What a nanobody needs to hold a YlbF family regulator

The target is a YlbF family regulator from the Terrabacteria group, possibly one domain of it: MSIEDYSTELIKTAKELKELAFEYKKARADYSQALNGLITLIHKASLAGDKASFDNKIPKLLETQFKDEAAMLIKQFHGSQALYKGLEEVLKAYQAHISGIQSVIKYNLSGEIAEATKHKYGGN
The starting nanobody, numbered straight along its chain: QVQLVESGGGVVQAGGSLRLSCAASGSFLHPLKMAWYRQAPGNVRRLVAAIGSASGNTNYEDSVRGRFTISRDNAENTVSLQMNSLKPEDTAIYYCNVKFLLYSPYSLENSWGQGTQVTVSS

Co-folded model of the target and the binder:
């Protein structure tokens, strides 16, 4: 694989990373929005004083007048969490791949510069 | 693994309309980017339209902007392409493309349908 091939792969991988990072940020935002919505419903349903944990309060909302909104928020909360956690792992792999490509390019360019310098100063 | 099935192609007169549909199935966590590509005879496969997962951001090839509309149905894992004001130049095989987030292990799979023919006659 040539330096040009590695450079093309780097550009392609960086573009994909940028798109994935946007999806990650959106999933994080959707998670935060759903979390805040669920906290609000817990207070509206007078469950804030309940001794149950947050995770155990969530299903109780389905037994209140807020059940339809709660069902929607619960789906968003768990769905966005699964999505951003999966994207975190893929983003780590992409970042590692980019670093690997950059190291190969840097190594090959250092060799080309050393060879060119040898010709320039090597007694001709 | 994942599978994509396109439908809705056919023969139509210039100025007419068609709606392509692509349904995703199989083992995946989330369909991310969904897109339609086309390939005219003797040419490379080129992007026509794409739609993002959570953002819904769309991207169109210049020649179809304003005439084609990409949409997705997250409940059905389906992407559609509404093609209006069709021209003979739109004649091609249209391919569905979906980038899937998979689980166990977390990874991406870039999947293609088998294609559906669209023919626009004068």
């Amino acid at each position: 694989m040539s330096i040009e091939d590695y450079s093309t792969e780097l550009i392609k991988t960086a573009k994909e990373l940028k798109e994935l990072a946007f999806e990650y940020k959106k999933a994080r935002a959707d998670y935060s929005q759903a979390l805040n919505g669920l906290i609000t419903l817990i207070h509206k349903a007078s469950l804030a004083g309940d001794k149950a944990s947050f995770d155990n309060k969530i299903p109780k909302l389905l037994e209140t007048q807020f059940k339809d909104e709660a069902a929607m928020l619960i789906k968003q909360f768990h769905g966005s969490q699964a999505l951003y956690k999966g994207l975190e792992e893929v983003l780590k792999a992409y970042q590692a791949h980019i670093s690997g490509i950059q190291s190969v390019i840097k190594y090959n360019l250092s060799g080309e510069i050393a060879e060119a310098t040898k010709h320039k100063y090597g007694g001709n | 693994q994942v599978q994509l099935v396109e439908s809705g192609g056919g023969v139509v007169q210039a100025g007419g309309s068609l709606r392509l549909s692509c349904a995703a199935s199989g083992s995946f966590l989330h369909p991310l980017k969904m897109a339609w590509y086309r390939q005219a005879p003797g040419n490379v496969r080129r992007l026509v339209a794409a739609i993002g997962s959570a953002s819904g951001n769309t991207n169109y090839e210049d020649s179809v902007r304003g005439r084609f509309t990409i949409s997705r149905d997250n409940a059905e894992n389906t992407v559609s392409l509404q093609m209006n004001s069709l021209k003979p130049e739109d004649t091609a095989i249209y391919y569905c493309n979906v980038k899937f987030l998979l689980y166990s292990p977390y990874s991406l799979e870039n999947s293609w349908g088998q294609g559906t023919q669209v023919t626009v006659s004068s």

Every structure and every effect described here is computed, from predicted complexes judged at the binding interface, and none of it has been measured.

Q: Start in CDR3 of the nanobody, with lysine in place of Tyr103. The tyrosine has no steady contact with the target. What does a positive charge do here?

A: This mutant is predicted to bind more tightly, and it becomes the baseline. Lys103 finds no steady partner on the target either, so the contacts do not explain the gain.

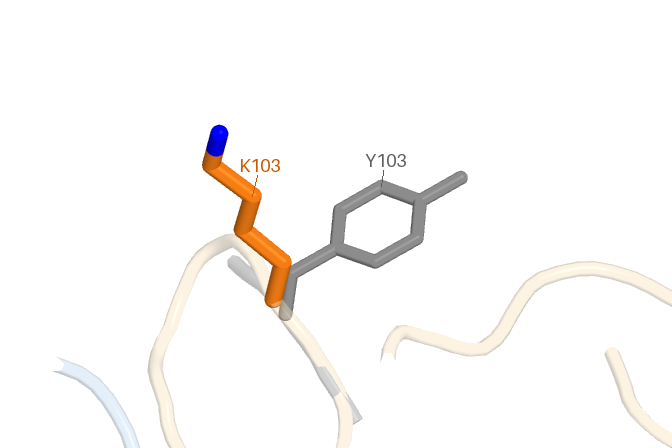
Lysine in place of the binder's Tyr103, old side chain gray and new one orange, with no target residue (blue) close enough to be drawn. Dashes in these pictures mark polar contacts in a single prediction; the text counts only contacts that most of the models share.

Q: Move to CDR2, and put tryptophan in place of Gly52. The glycine only just reaches the target's Glu23. What happens when the smallest residue becomes the largest?

A: The mutant is predicted to bind about as tightly as before, so the baseline stays. Trp52 now packs against the target's Glu19 and Leu20, and the binder's Ser55 and Asn57 both hydrogen-bond to Glu19. In exchange, Lys33 loses its salt bridge with Glu19, and Leu32 and Leu101 let go of Leu87. Gains and losses may simply offset each other.

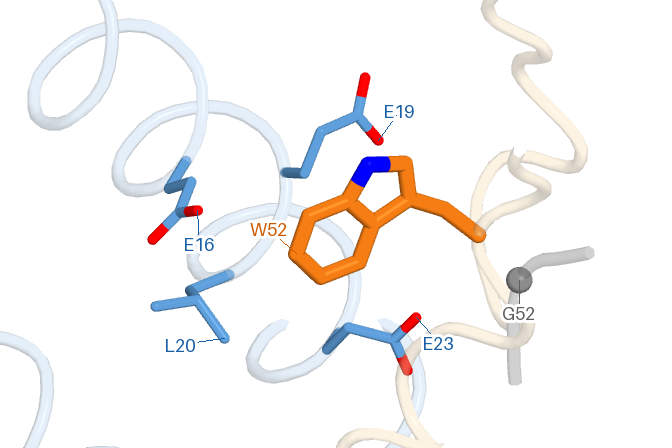
Tryptophan in place of the binder's Gly52, near Glu16, Glu19, Leu20 and Glu23 of the target.

Q: Now three swaps together: asparagine in place of Ala54, lysine in place of Ser55 and glutamate in place of Ser107. In CDR2, Ala54 hydrogen-bonds to the target's Glu23 through its backbone and packs against Glu23 and Lys26, while Ser55 sits against Phe22. In CDR3, Ser107 grazes Val90. How does the trio fare?

A: It is expected to be a much weaker binder, and the baseline stays. Asn54 and Lys55 hold nothing steadily, while Glu107 still grazes Val90. The lost CDR2 contacts are a likely cause, though the three swaps cannot be separated.

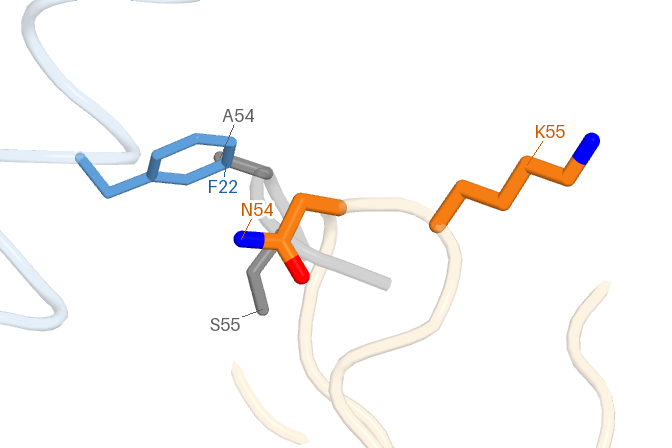
Asparagine in place of Ala54 and lysine in place of Ser55, with the old binder laid onto the new pose, near the target's Phe22.

Q: What if three contact residues grow at once? Tyrosine goes in place of Ser53, arginine in place of Ala54 and phenylalanine in place of Leu101. Ser53 and Ala54 both make backbone hydrogen bonds to the target's Glu23, Ala54 also packs on Glu23 and Lys26, and Leu101 in CDR3 covers Gly86 and Leu87.

A: The swaps are together predicted to weaken binding greatly, leaving the baseline unchanged. The model no longer settles on a trustworthy placement, so no new contacts can be read. Crowding by the larger side chains is one possible reason.

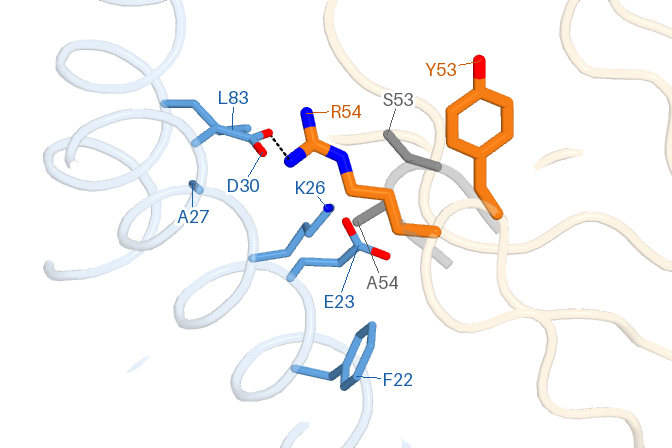
Arginine in place of Ala54 and tyrosine in place of Ser53, near target residues including Phe22, Glu23, Lys26 and Leu83.

Q: Take position 55 by itself, with arginine in place of Ser55, the CDR2 residue resting on the target's Phe22. Does a long, charged side chain help?

A: No clear change is predicted, and the baseline stays. Arg55 only brushes Phe22, and the binder's Lys33 loses its salt bridge with Glu19. Contacts this thin do not explain why binding is expected to hold steady.

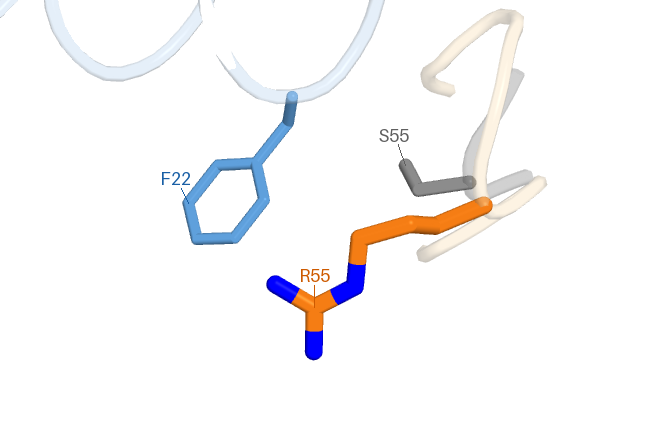
Arginine in place of the binder's Ser55, near Phe22 of the target.

Q: Next, tryptophan in place of Leu32 in CDR1, with leucine in place of Ser107 and lysine in place of Leu108 in CDR3. Leu32 packs on the target's Glu23 and Leu87, Ser107 grazes Val90, and Leu108 lies against Leu20, Val90 and Tyr94. Where does this lead?

A: To a mutant predicted to bind far more weakly, so the baseline stands. The nanobody shifts on the target. Trp32 reaches Glu16, Glu19, Leu20 and Tyr94, and Lys108 pairs with Glu9 and Glu16, but Leu101 and Tyr106 lose Gly86. Trading greasy Leu108 for a charge may remove a good match to Leu20 and Val90, though no single swap can be blamed.

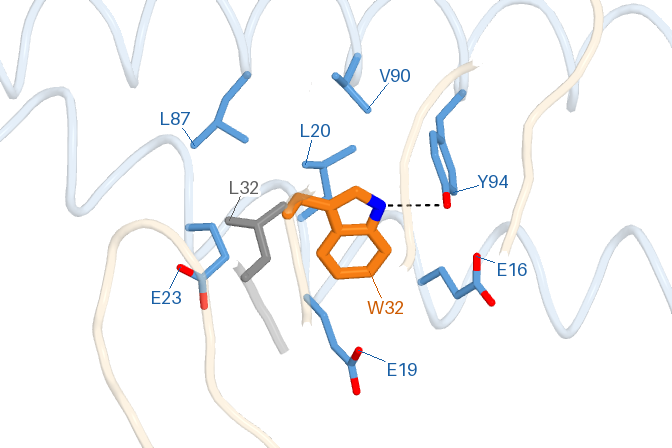
Tryptophan in place of the binder's Leu32, near target residues including Glu19, Leu20, Leu87 and Tyr94.

Q: Two swaps return, now in company: tryptophan in place of Gly52 and arginine in place of Ser55, plus valine in place of Leu29. Gly52 barely reaches the target's Glu23, Ser55 rests on Phe22, and Leu29 in CDR1 packs on Ala82. What does the combination do?

A: It is predicted to strengthen binding, and it is the new baseline. Trp52 packs on Glu19, Leu20 and Glu23. Arg55 now forms a salt bridge with Glu19 and packs on Phe22, despite the like charge of nearby Lys18. Asn57 hydrogen-bonds to Glu19, and Val29 touches Ala82 and Leu83. The opposite charges of Arg55 and Glu19 plausibly help, but valine's share is unknown, since it is never tried alone.

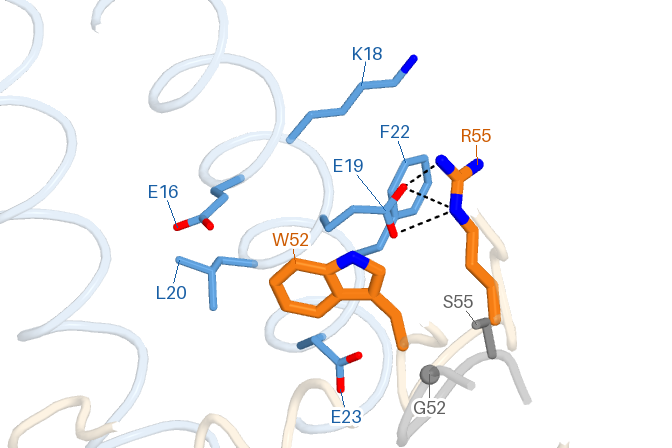
Arginine in place of Ser55 and tryptophan in place of Gly52, near target residues including Lys18, Glu19, Leu20 and Phe22.

Q: What if the charge at 55 is reversed? Glutamate goes in place of Arg55, serine in place of Asn57 and isoleucine in place of Tyr106. Arg55 and Asn57 both hold the target's Glu19, and Tyr106 in CDR3 packs on Gly86.

A: This mutant is expected to be a far weaker binder, and the baseline stays. Glu55 keeps Phe22 but loses the salt bridge, Ser57 only skims Glu19, and Ile106 packs on Gly86 and Glu89. A negative charge near Glu19 is a likely fault, though the swaps came as a set.

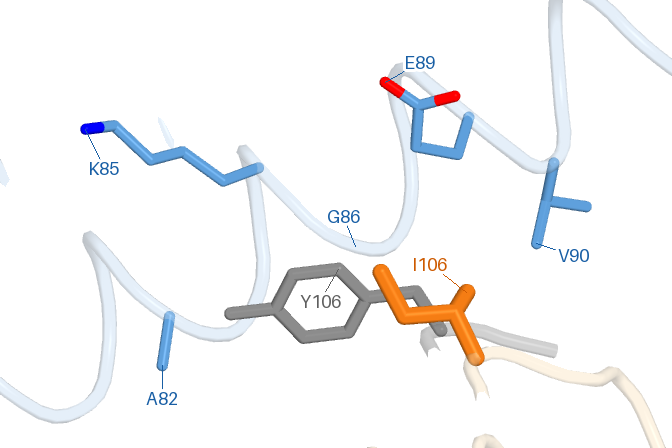
Isoleucine in place of the binder's Tyr106, near target residues including Ala82, Gly86 and Glu89.

Q: Stay in CDR3, with leucine in place of Phe100, glycine in place of Ser104 and histidine in place of Tyr106. Only Tyr106 has a steady contact, with the target's Gly86. Can such swaps matter?

A: Binding is predicted to be tighter, and this mutant becomes the baseline. Yet His106 packs on Gly86 just as the tyrosine did, and Leu100 and Gly104 touch nothing steadily. The contacts leave the gain unexplained.

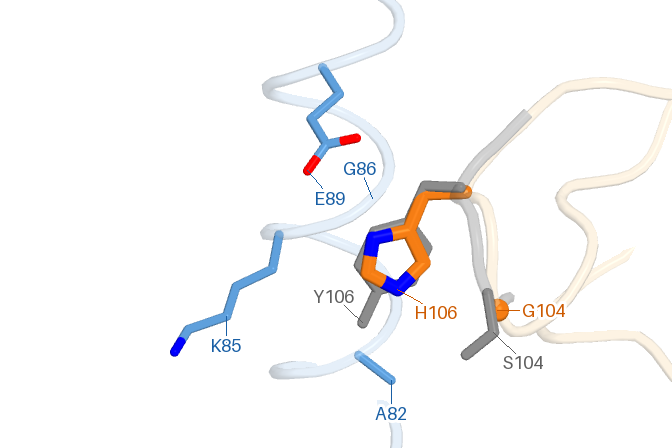
Histidine in place of Tyr106 and glycine in place of Ser104, near target residues including Lys85, Gly86 and Glu89.

Q: How much rests on Asn57, which hydrogen-bonds to the target's Glu19 and packs on it? Alanine replaces it, alongside alanine in place of Leu102, which has no steady contact, and tyrosine in place of His106, which packs on Gly86.

A: The mutant is predicted to bind about equally well, so the baseline stays. Ala57 merely skims Glu19, and Tyr106 keeps Gly86. In this combination, at least, the polar contact from Asn57 seems dispensable.

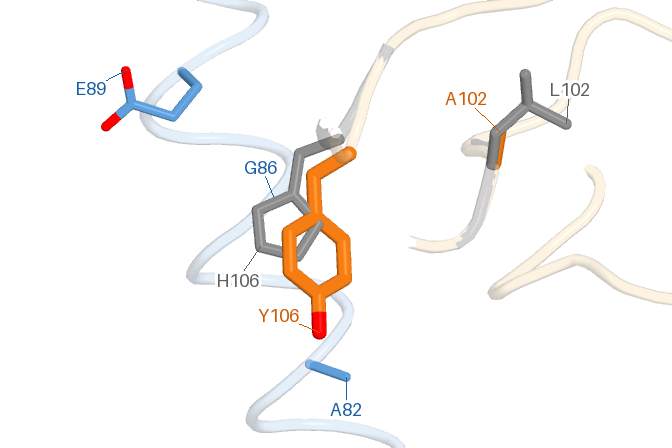
Tyrosine in place of His106 and alanine in place of Leu102, near Ala82, Gly86 and Glu89 of the target.

Q: Now a single swap: lysine in place of Trp52, the CDR2 residue packed on the target's Glu19, Leu20 and Glu23. Would a positive charge beside two glutamates serve as well?

A: It is predicted to weaken binding severely, and the baseline holds. No dependable pose emerges, so the contacts cannot be read. Lysine lacks tryptophan's broad aromatic surface, which may matter beside Leu20.

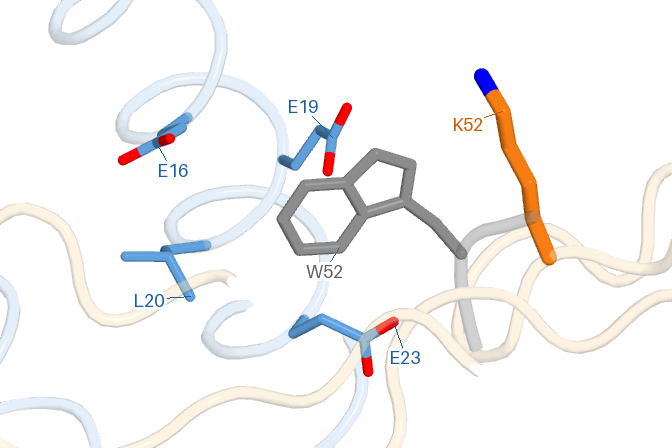
Lysine in place of the binder's Trp52, near Glu16, Glu19, Leu20 and Glu23 of the target.

Q: What does a larger ring do in CDR3? Phenylalanine goes in place of Leu101, which packs on the target's Leu83 and Gly86.

A: The mutant is expected to be a weaker binder, and the baseline stays. Phe101 itself touches more, namely Leu83, Gly86, Leu87 and Val90, and Lys33 gains a salt bridge with Glu16. But Val29 loses Ala82, His106 loses Gly86 and Leu108 loses Tyr94. The bulkier ring probably disturbs its neighbours.

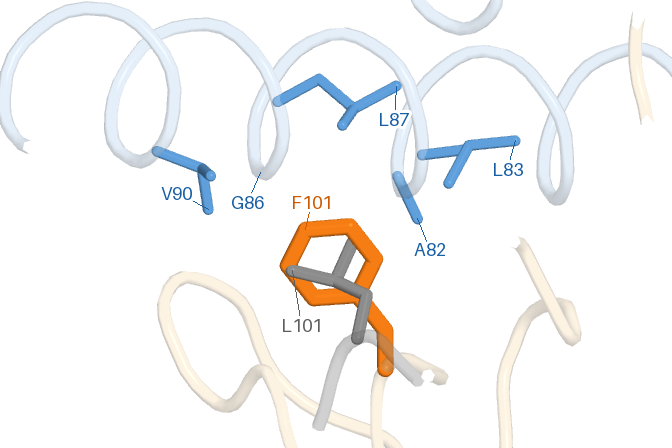
Phenylalanine in place of the binder's Leu101, near target residues including Leu83, Gly86, Leu87 and Val90.

Q: And a ring in CDR1? Tyrosine goes in place of Val29, which packs on the target's Ala82 and Leu83.

A: Binding is predicted to weaken, so the baseline is kept. Tyr29 holds the same two residues, and Lys33 gains a salt bridge with Glu16, but Leu32 loses Leu87 and His106 loses Gly86. Again, size may be the trouble.

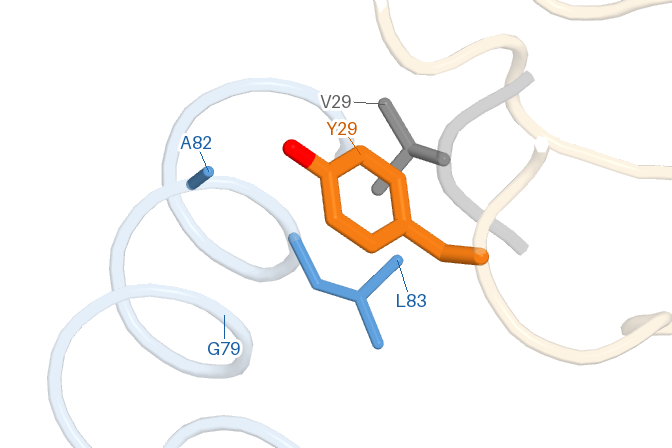
Tyrosine in place of the binder's Val29, near Gly79, Ala82 and Leu83 of the target.

Q: Suppose two CDR3 positions go back to tyrosine, in place of Lys103 and His106, with glutamine in place of Asn110. Of the three, only His106 has a steady contact, with the target's Gly86.

A: Little change is predicted, and the baseline stays. Tyr106 packs on Lys85 and Gly86, Tyr103 just reaches Ala82, and Gln110 touches nothing steadily. The added contact brings no visible benefit.

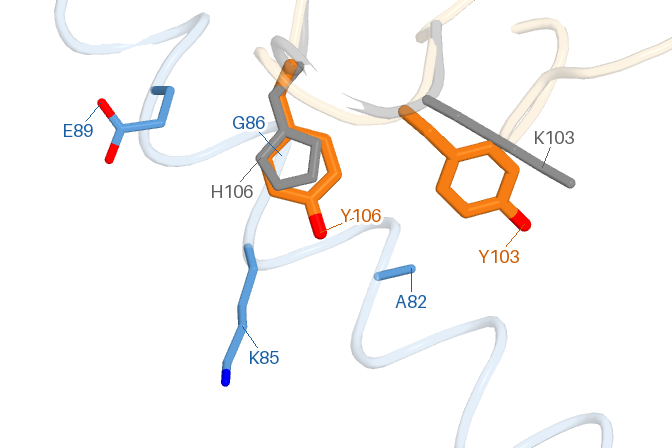
Tyrosine in place of His106 and of Lys103, near Ala82, Lys85, Gly86 and Glu89 of the target.

Q: What does Leu102 contribute, given that it has no steady contact with the target? Alanine takes its place, alone.

A: The mutant is predicted to bind about as well, and the baseline stays. Elsewhere, Leu101 gains Leu87 and His106 gains Glu89, while Val29 loses its packing and Lys99 its salt bridge with Glu16. These shifts may balance out.

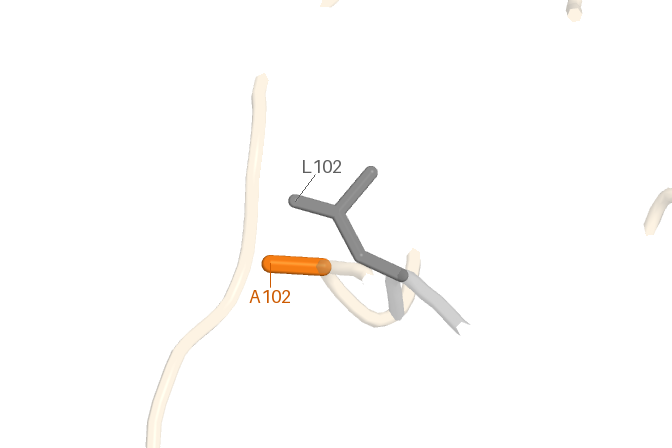
Alanine in place of the binder's Leu102, with no target residue close enough to be drawn.

Q: Last, leucine in place of Val29, serine in place of Arg55 and serine in place of Asn57. Val29 packs on the target's Ala82 and Leu83, while Arg55 and Asn57 hold Glu19. Can small polar residues do that work?

A: The mutant is predicted to bind much more weakly, and the baseline stands. Both serines hydrogen-bond to Glu19, but the salt bridge is gone, and Leu29 only grazes Ala82. Losing the charge pair is a plausible cause, though not an isolated one.

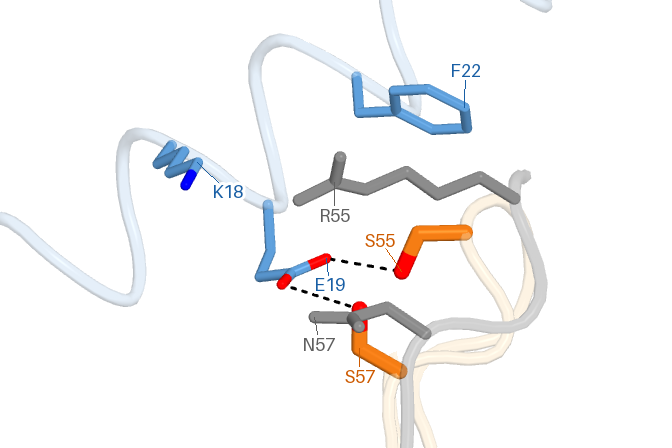
Serine in place of Arg55 and of Asn57, near Lys18, Glu19 and Phe22 of the target.

The best design is therefore the mutant that brought in Leu100, Gly104 and His106, on top of Val29, Trp52, Arg55 and Lys103. It is predicted to bind far more tightly than the start, with a confident interface: QVQLVESGGGVVQAGGSLRLSCAASGSFVHPLKMAWYRQAPGNVRRLVAAIWSARGNTNYEDSVRGRFTISRDNAENTVSLQMNSLKPEDTAIYYCNVKLLLKGPHSLENSWGQGTQVTVSS

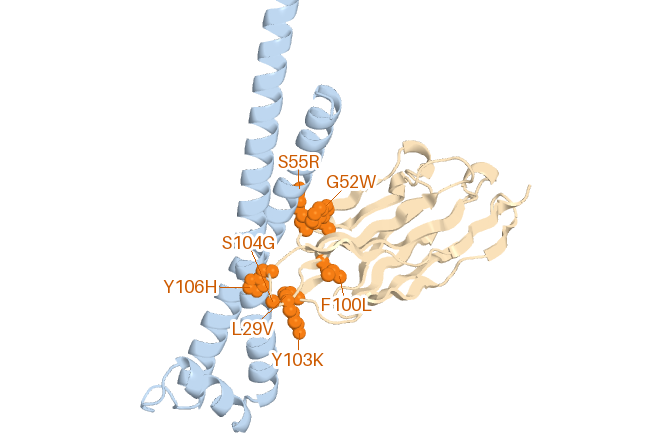
The whole final complex, target pale blue and binder pale orange, with the side chains that differ from the start as orange spheres.

What does this target want from a binder? The predictions favor a CDR2 that grips the helix carrying Glu19, Leu20 and Glu23. Position 52 suits a broad aromatic such as tryptophan; glycine served earlier, but lysine did badly. Position 55 seems to want a positive charge facing Glu19, with tryptophan nearby, since arginine showed no clear gain without it. Glutamate or serine there appeared only in losing sets. Ser53 and Ala54 reach Glu23 through their backbones and are best left small, though their larger replacements were never tested alone.

Against Ala82, Leu83, Gly86 and Leu87, the predictions favor compact, greasy side chains: valine at 29 rather than tyrosine, and leucine at 101 rather than phenylalanine. Leucine at 32 and 108 looks worth keeping, on the evidence of one combined mutant. More contact at one position is no gain if its neighbours let go.

Other positions look forgiving. Alanine does no visible harm at 102, and histidine or tyrosine can serve at 106. The benefit of lysine at 103 remains unexplained, and going back to tyrosine there, alongside other swaps, cost nothing clear.